Side-chain substitutions in a nanobody against the cyanobacterial Rubisco small subunit

An isoleucine stands out from a helix of the target, and the starting nanobody gathers framework and CDR2 side chains around it. The target is the small subunit of ribulose bisphosphate carboxylase (Rubisco), the carbon-fixing enzyme, from Cyanophyceae.

Target sequence: MKRKACLLLATIQLSPEVVEQLQQLLSTGYHIGIEYADRRRFRTSSWKSAQSITASAQSDAIETVSAILSEHSGEYVRIIGIDPKAKRRVVEKIIQRPAS

Starting nanobody (VHH, 125 residues): QVQLVESGGGLVQAGGSLRLSCAASGSISSIEAMGWYRQAPGKQRELVAAITSDGITMYADSVKGRFTISRGNAKNTVYLQMNSLSVEDTAVYYCAALLREYDASRRRNVLRYYWGQGTQVTVSS

Predicted complex (target, then binder):
């Protein structure tokens, strides 16, 4: 599968809300953190950090998020937008929830 | 600006069929994919089916074998043939297009979604 086709498929498989959120964060220059939690950790707000996205390209962000969602299937996963100047979390969005 | 217009929704008995249509108009120079999403009350919007400009199709597991996505000759039109409908298929169905557009602030092309207004599909038992 060509790299362009893989990006299109990954983009389609992410929800459109996730794709729009990633693009908004990149366009504003915010850093993007990714966190995950199993059900117990979610209930206690004890999230673990996954790979952060340091590249500015939409393609890199989509590929990274898609890989983390696959690696942590069955867990909660959220995107964290971080204002690099204030060093403050400005966006938190759950993008994956465990199946029931 | 891109506009998507859906048609073909309605009320149908379980086991029946519907065909949805969606046409894109406006600044459509770079459609990379089109597809259908649906949202039932109290649920998140979910992918139903998509087709890329290269003809690659994707389906949700819940509709495989029952639904077929296809593209019209003009490549700005997409159809969803829905067979063997059940009450669980009741939802608002949204057409979506994924366009490659230049983002000057990023100095590169990005993929951006455009949406139709949605069409109601109701399956009665």
């Amino acid at each position: 599968m060509k790299r362009k086709a893989c990006l299109l498929l990954a983009t389609i498989q992410l929800s459109p809300e996730v794709v729009e959120q990633l693009q908004q964060l990149l366009s504003t220059g915010y850093h993007i953190g990714i966190e995950y939690a199993d059900r117990r950790r979610f209930r206690t707000s004890s999230w673990k950090s996954a790979q952060s996205i340091t590249a500015s390209a939409q393609s890199d962000a989509i590929e990274t998020v898609s890989a983390i969602l696959s690696e942590h299937s069955g867990e909660y996963v959220r995107i964290i937008g971080i204002d690099p100047k204030a060093k403050r979390r400005v966006v938190e969005k759950i993008i994956q929830r465990p199946a029931s | 600006q891109v506009q998507l217009v859906e048609s073909g929704g309605g009320l149908v008995q379980a086991g029946g069929s519907l065909r949805l249509s969606c046409a894109a108009s406006g600044s459509i120079s770079s459609i990379e994919a089109m597809g259908w999403y649906r949202q039932a009350p109290g649920k998140q919007r979910e992918l139903v089916a998509a087709i890329t400009s290269d003809g690659i199709t994707m389906y949700a597991d819940s509709v495989k074998g029952r639904f077929t996505i296809s593209r019209g000759n003009a490549k700005n039109t997409v159809y969803l043939q829905m067979n063997s409908l059940s009450v669980e298929d009741t939802a608002v169905y949204y057409c979506a297009a994924l366009l490659r557009e230049y983002d000057a602030s990023r100095r590169r092309n990005v993929l951006r979604y455009y949406w139709g207004q949605g069409t109601q599909v109701t399956v009665s038992s």

All structures and outcomes here are computed, and none has been confirmed by experiment. Numbering runs sequentially along each chain and follows no antibody scheme.

That isoleucine is the target's I12, which meets the binder's Y37, L47, A50 and M58. The binder's CDR3 extends from target L7, L8 and T11 to Q23, L26 and the S56 to Q58 stretch. Each mutant is made from the running best, initially the starting nanobody, and compared with it.

Does M58S improve predicted binding, or is it a liability? Neither; it is about neutral, and M58 stays. This CDR2 methionine lies across target L9, I12 and Q13, whereas serine only grazes L9 and Q13. The lost packing seems dispensable, perhaps because the binder's L47 and A50 also cover I12.

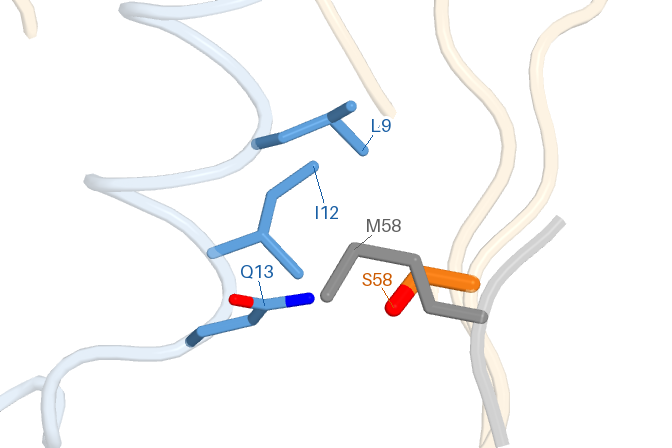
M58S beside target L9, I12 and Q13, with the old side chain gray, the new one orange and target residues blue. The close-ups each come from a single predicted structure, whose polar contacts are dashed; the discussion ignores those that don't recur across predictions.

Is the L98T mutant predicted to bind more tightly than the running best? No; modelled binding is far weaker, so L98 remains. The CDR3 leucine rests against target T11, and with threonine the complex has no reliable predicted arrangement. A shorter, more polar side chain may leave this spot underfilled.

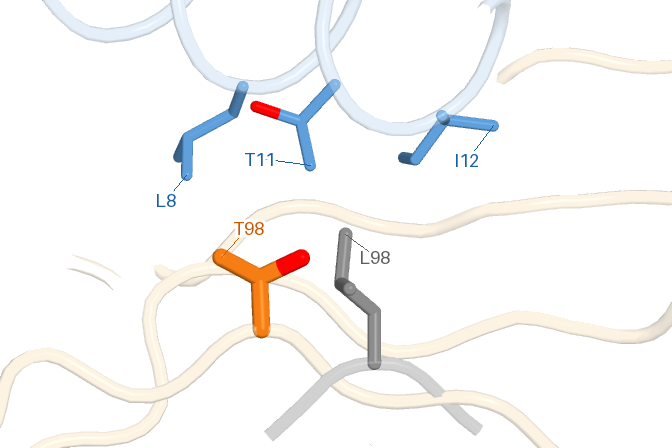
L98T with target L8, T11 and I12.

Is the interaction likely to be reinforced by I56L? No, it is likely left much as it is, and I56 is kept. In CDR2, isoleucine brushes target A5 and L9, while leucine sits more fully against L9. Moving the branch of a hydrophobic side chain adds some contact here without a clear benefit.

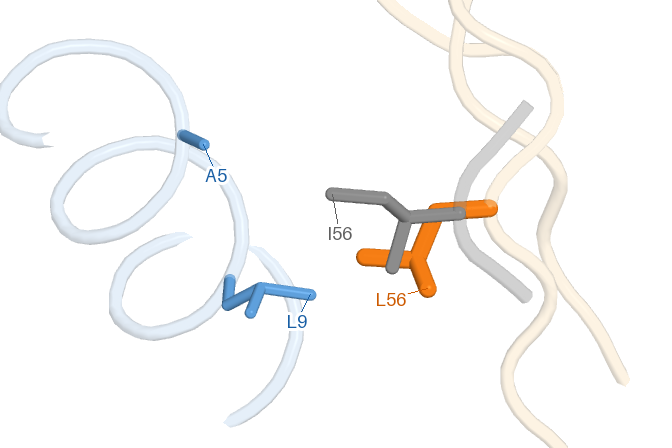
I56L near target A5 and L9.

Is L111T expected to help binding, or to be a liability? It is a severe predicted liability and is dropped. The CDR3 leucine nestles against target L7, L8 and T11, and its backbone hydrogen-bonds to Q58. The mutant cannot be placed on the target with confidence, plausibly because threonine lacks the reach and nonpolar surface to cover those leucines.

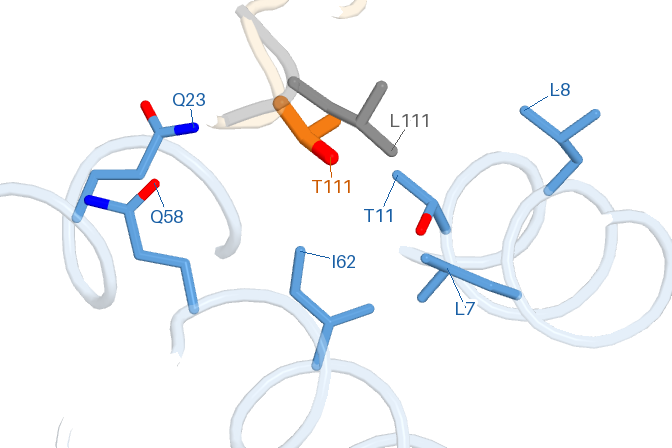
L111T among target L7, L8, T11 and Q58.

Does the L111H mutant bind more tightly than the running best in the model? No; predicted binding is much weaker, and L111 stays. No dependable binding geometry emerges to compare with leucine's fit against target L7, L8 and T11. Histidine has bulk but is flat and polar, so this result and the threonine one suggest a need for aliphatic character.

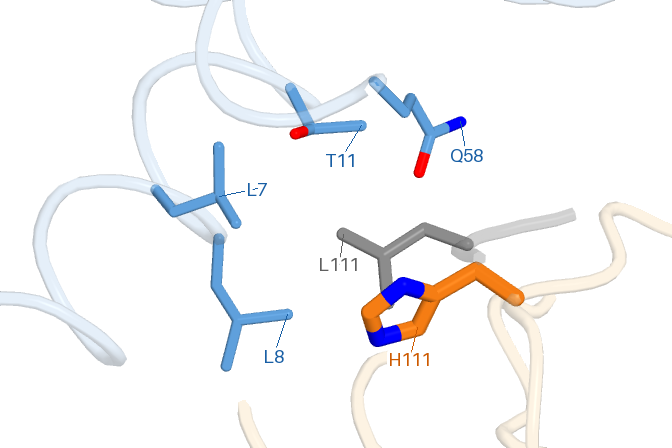
L111H laid onto the earlier design's pose, with target L7, L8, T11 and Q58.

Is M58T likely to strengthen the interaction? No, the prediction hardly moves, and methionine is retained. Threonine exchanges the packing against target L9, I12 and Q13 for a hydrogen bond to Q13. The binder's R100 also no longer sits near the similarly charged target K4. These changes may offset one another, or each may matter little.

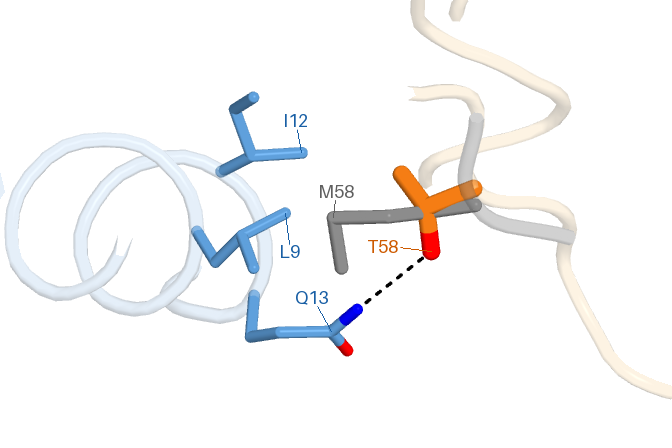
M58T with target L9, I12 and Q13.

Does S105T improve computed binding or harm it? Neither; it is neutral, so S105 remains. At this CDR3 position neither serine nor threonine keeps a steady contact with the target, and the extra methyl group presumably has nothing to cover.

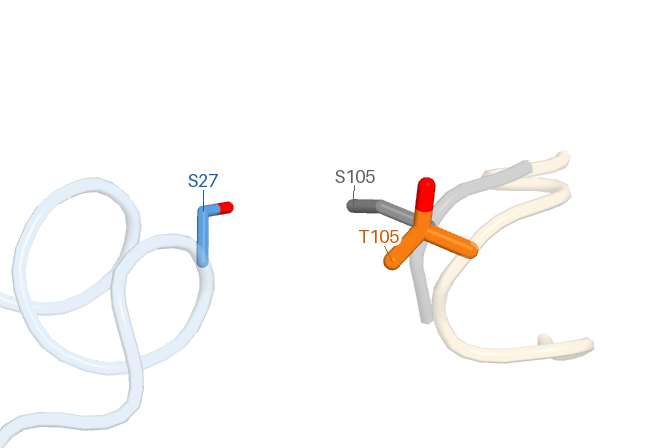
S105T shown with target S27.

Should the Y113F mutant be expected to bind more tightly than the running best? No, predicted binding is essentially unchanged, and Y113 stays. This CDR3 tyrosine lies against target P16 and V19 and hydrogen-bonds to the backbone of T11. Phenylalanine gives up the bond but packs against all of these residues, which suggests that the hydroxyl is optional.

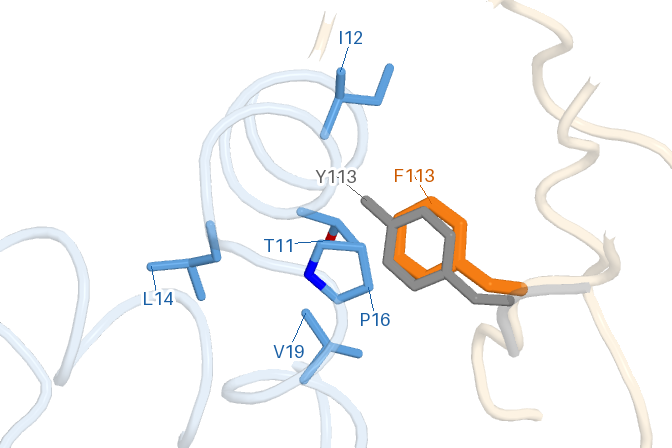
Y113F beside target T11, P16 and V19.

Is the interaction likely to be reinforced by L98K? No, it is likely to be badly undermined, and the substitution is set aside. Leucine's contact with target T11 gives way to an uncertain placement of the binder. Lysine is long enough to fill the space, but burying its charge beside a largely nonpolar helix face is probably costly.

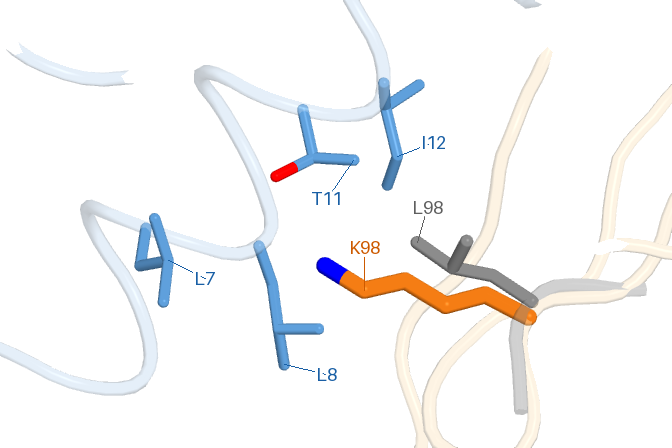
L98K laid onto the earlier design's pose, with target L7, L8, T11 and I12.

Is D103Q an asset to predicted binding, or a liability? It is neither, and D103 is kept. Aspartate and glutamine both hydrogen-bond from CDR3 to target Q23. That partner is an uncharged amide, which may be why a neutral polar group serves about as well as a carboxylate.

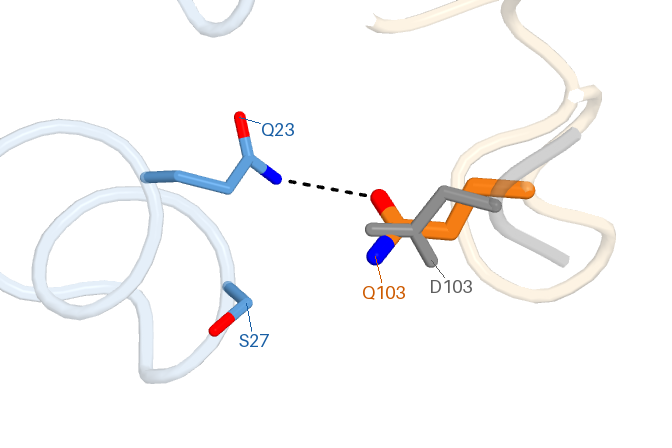
D103Q with target Q23 and S27.

Is the R106E mutant predicted to hold the target more tightly than the running best? Yes, modelled binding is tighter, and it becomes the running best. The CDR3 arginine leans on target L26 and S56 and hydrogen-bonds to their backbones; glutamate instead bonds to the backbone of Q58. The contacts alone do not explain the gain, though arginine's length or positive charge may suit this spot poorly.

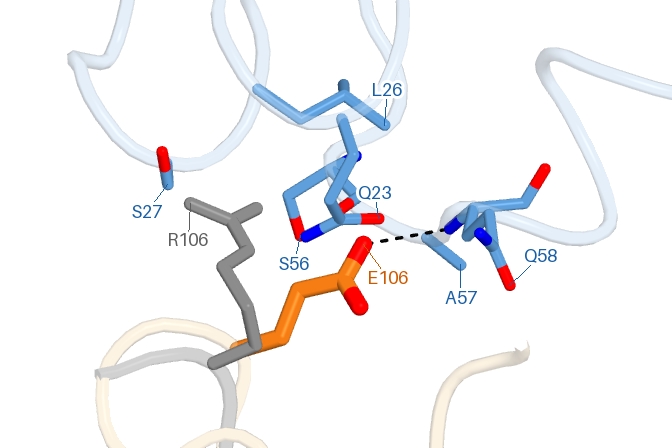
R106E among target L26, S56 and Q58.

Is V110Y likely to reinforce the interaction? Yes, it is likely reinforced, and Y110 joins E106 in the running best. Valine and tyrosine both pack from CDR3 against target Q23 and Q58, and in the mutant the binder's E106 gains a hydrogen bond to target S56. The broad ring probably covers the glutamines more fully and may also help position the loop.

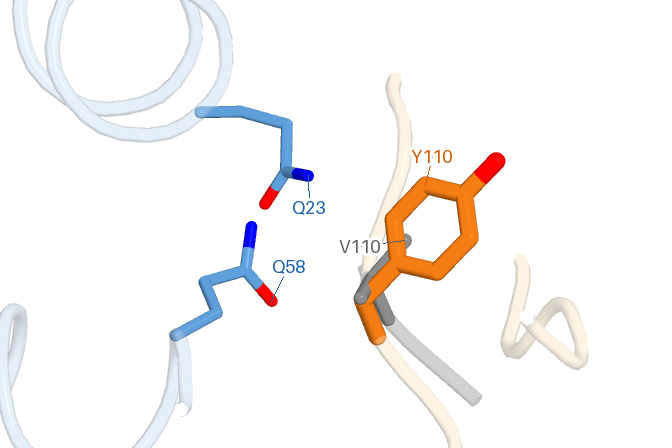
V110Y beside target Q23 and Q58.

Does Y113V improve modelled binding, or is it a liability? It is a large predicted liability, so Y113 remains. In the running best, tyrosine packs against target P16 and V19; valine touches P16 and E20 instead. The binder's Y37 regains a hydrogen bond to the backbone of target I12, but E106 loses its bond to target S56 and Y110 its contact with Q58. Since phenylalanine is tolerated, an aromatic ring that reaches V19 may be what keeps CDR3 seated.

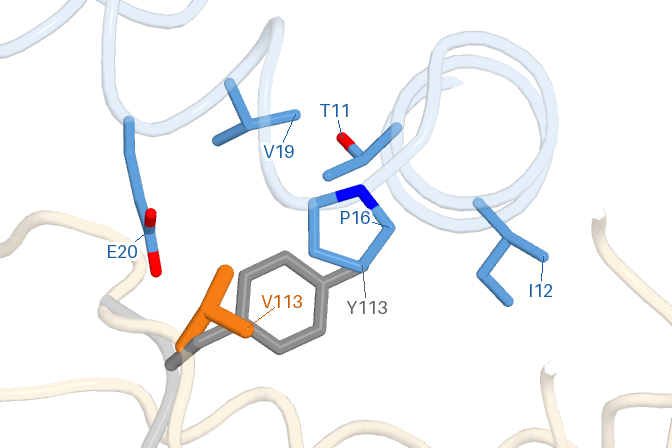
Y113V with target P16, V19 and E20.

Is tighter binding than the running best expected from the L98R mutant? No; predicted binding is far weaker, and L98 stays. Leucine sits against target T11, whereas arginine yields no trustworthy model of the complex. As with lysine, a long, charged side chain appears hard to accommodate here.

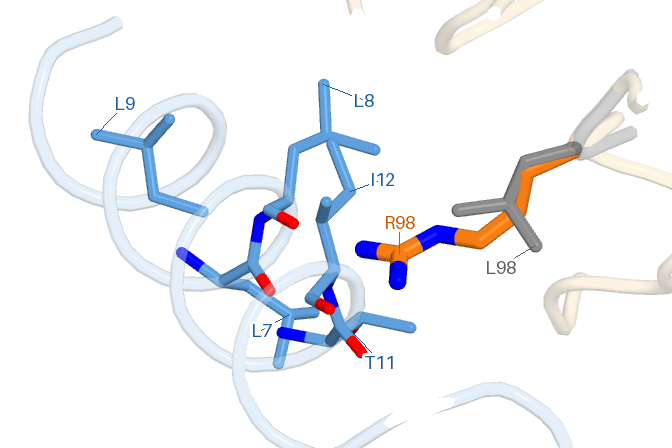
L98R laid onto the earlier design's pose, with target L7, L8, L9, T11 and I12.

Is the interaction likely to be strengthened by E106T? Yes, predicted binding improves, and the running best now carries T106 with Y110. Threonine gives up glutamate's hydrogen bond to target S56 and settles against L26. Elsewhere, the binder's D103 gains hydrogen bonds to target Q23 and S27, and framework R45 forms a salt bridge with target E17. The progression from arginine through glutamate to threonine suggests that a shorter side chain lets the loop sit closer.

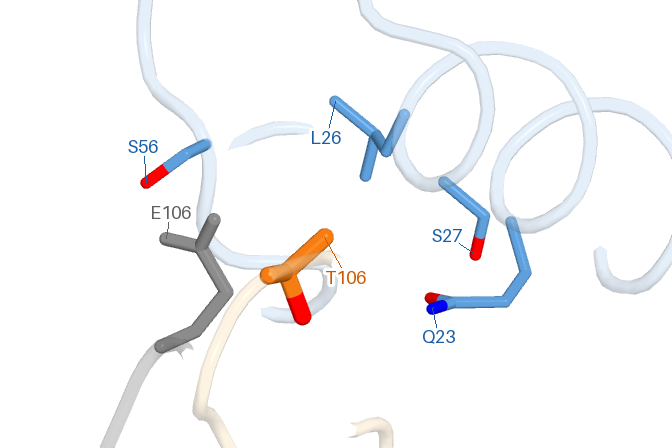
E106T among target Q23, L26, S27 and S56.

Does L98M help predicted binding or hinder it? Neither; it is about neutral, and leucine is retained. Methionine preserves the contact with target T11 and also reaches I12. Set beside threonine, lysine and arginine, it suggests that the position needs a fairly large nonpolar side chain, with some freedom of shape.

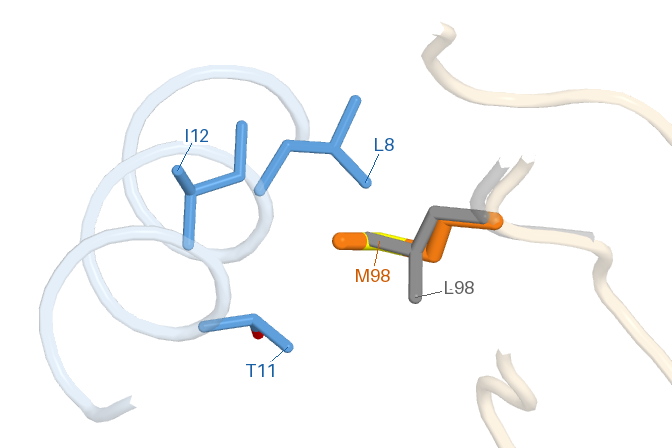
L98M beside target L8, T11 and I12.

Does the D54K mutant bind more tightly than the running best in the model? No, computed binding is essentially unchanged, and D54 stays. Neither side chain makes a lasting contact with the target from this CDR2 position, so the reversed charge probably faces solvent.

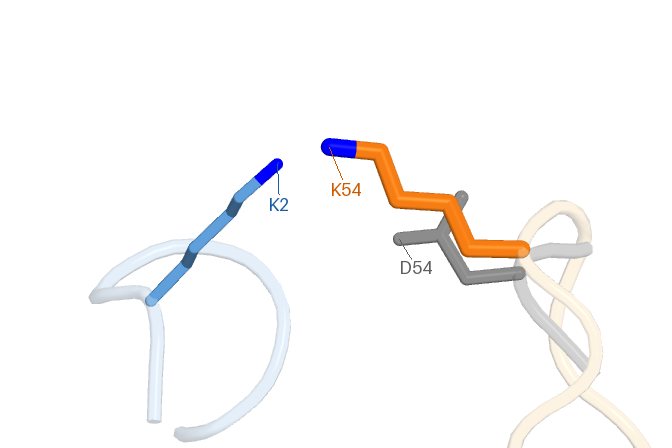
D54K shown with target K2.

Is Y110G likely to reinforce the interaction? No, it likely undermines it, and Y110 is kept. Tyrosine covers target Q23 and Q58, while glycine makes only glancing contact with Q58. Removing the side chain takes away packing surface and may also loosen the loop.

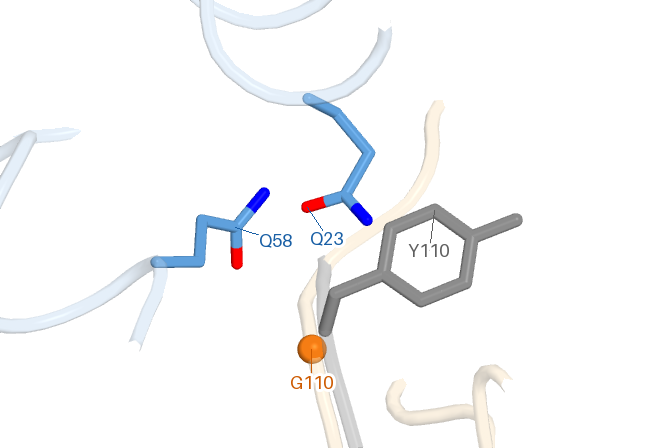
Y110G with target Q23 and Q58.

Does Y110N improve predicted binding, or is it a liability? It is a liability in the model and is not carried forward. Asparagine still packs against target Q23 and Q58 and adds a hydrogen bond to Q23. The binder's S105 gains a bond to target S27, and target L8 loses contact with binder L111 while gaining it with L98. The new polar bonds apparently do not make up for the missing ring and the shifted packing.

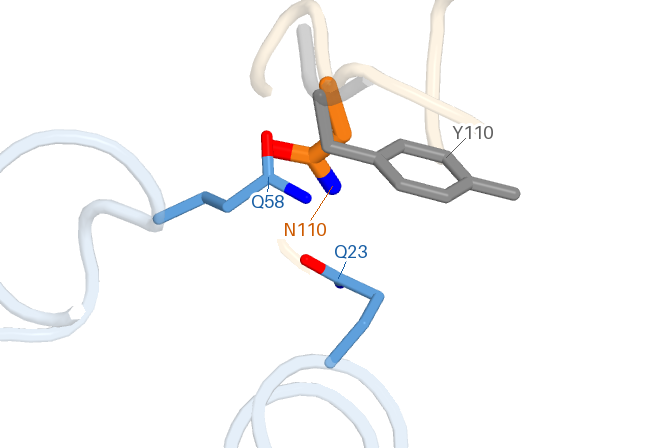
Y110N beside target Q23 and Q58.

The best design overall is R106T/V110Y relative to the starting nanobody. It is predicted to bind far better than the start, and its interface is modelled with confidence.

Final sequence: QVQLVESGGGLVQAGGSLRLSCAASGSISSIEAMGWYRQAPGKQRELVAAITSDGITMYADSVKGRFTISRGNAKNTVYLQMNSLSVEDTAVYYCAALLREYDASTRRNYLRYYWGQGTQVTVSS

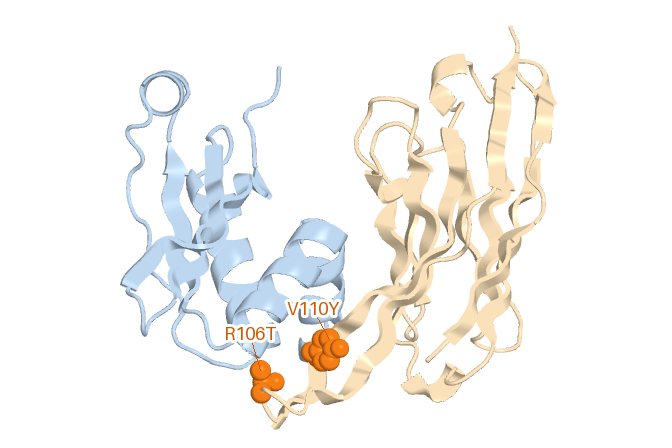
The whole final complex, with the target pale blue, the binder pale orange and the R106T/V110Y side chains as orange spheres.

Against this target, the predictions favor a hydrophobic core in CDR3. Binder position 98 suits leucine or methionine against target T11, position 111 suits leucine against L8 and T11, and position 113 suits tyrosine or phenylalanine over P16 and V19. Beside that core, they favor tyrosine at 110 across target Q23 and Q58, and a compact threonine at 106 against L26. A hydrogen-bonding side chain at 103, aspartate or glutamine, fits target Q23.

The final model also has binder L47 and A50 on target I12, binder Y37 and W115 on P16, and salt bridges from binder E32 and R45 to target K4 and E17, though no mutant tests these positions. The substitutions tried at binder positions 54, 56, 58 and 105 make little difference. The predictions most strongly disfavor threonine or a positive charge at 98, threonine or histidine at 111, and valine at 113. They also count against trading the ring at 110 for glycine or asparagine, and against a long, charged side chain at 106.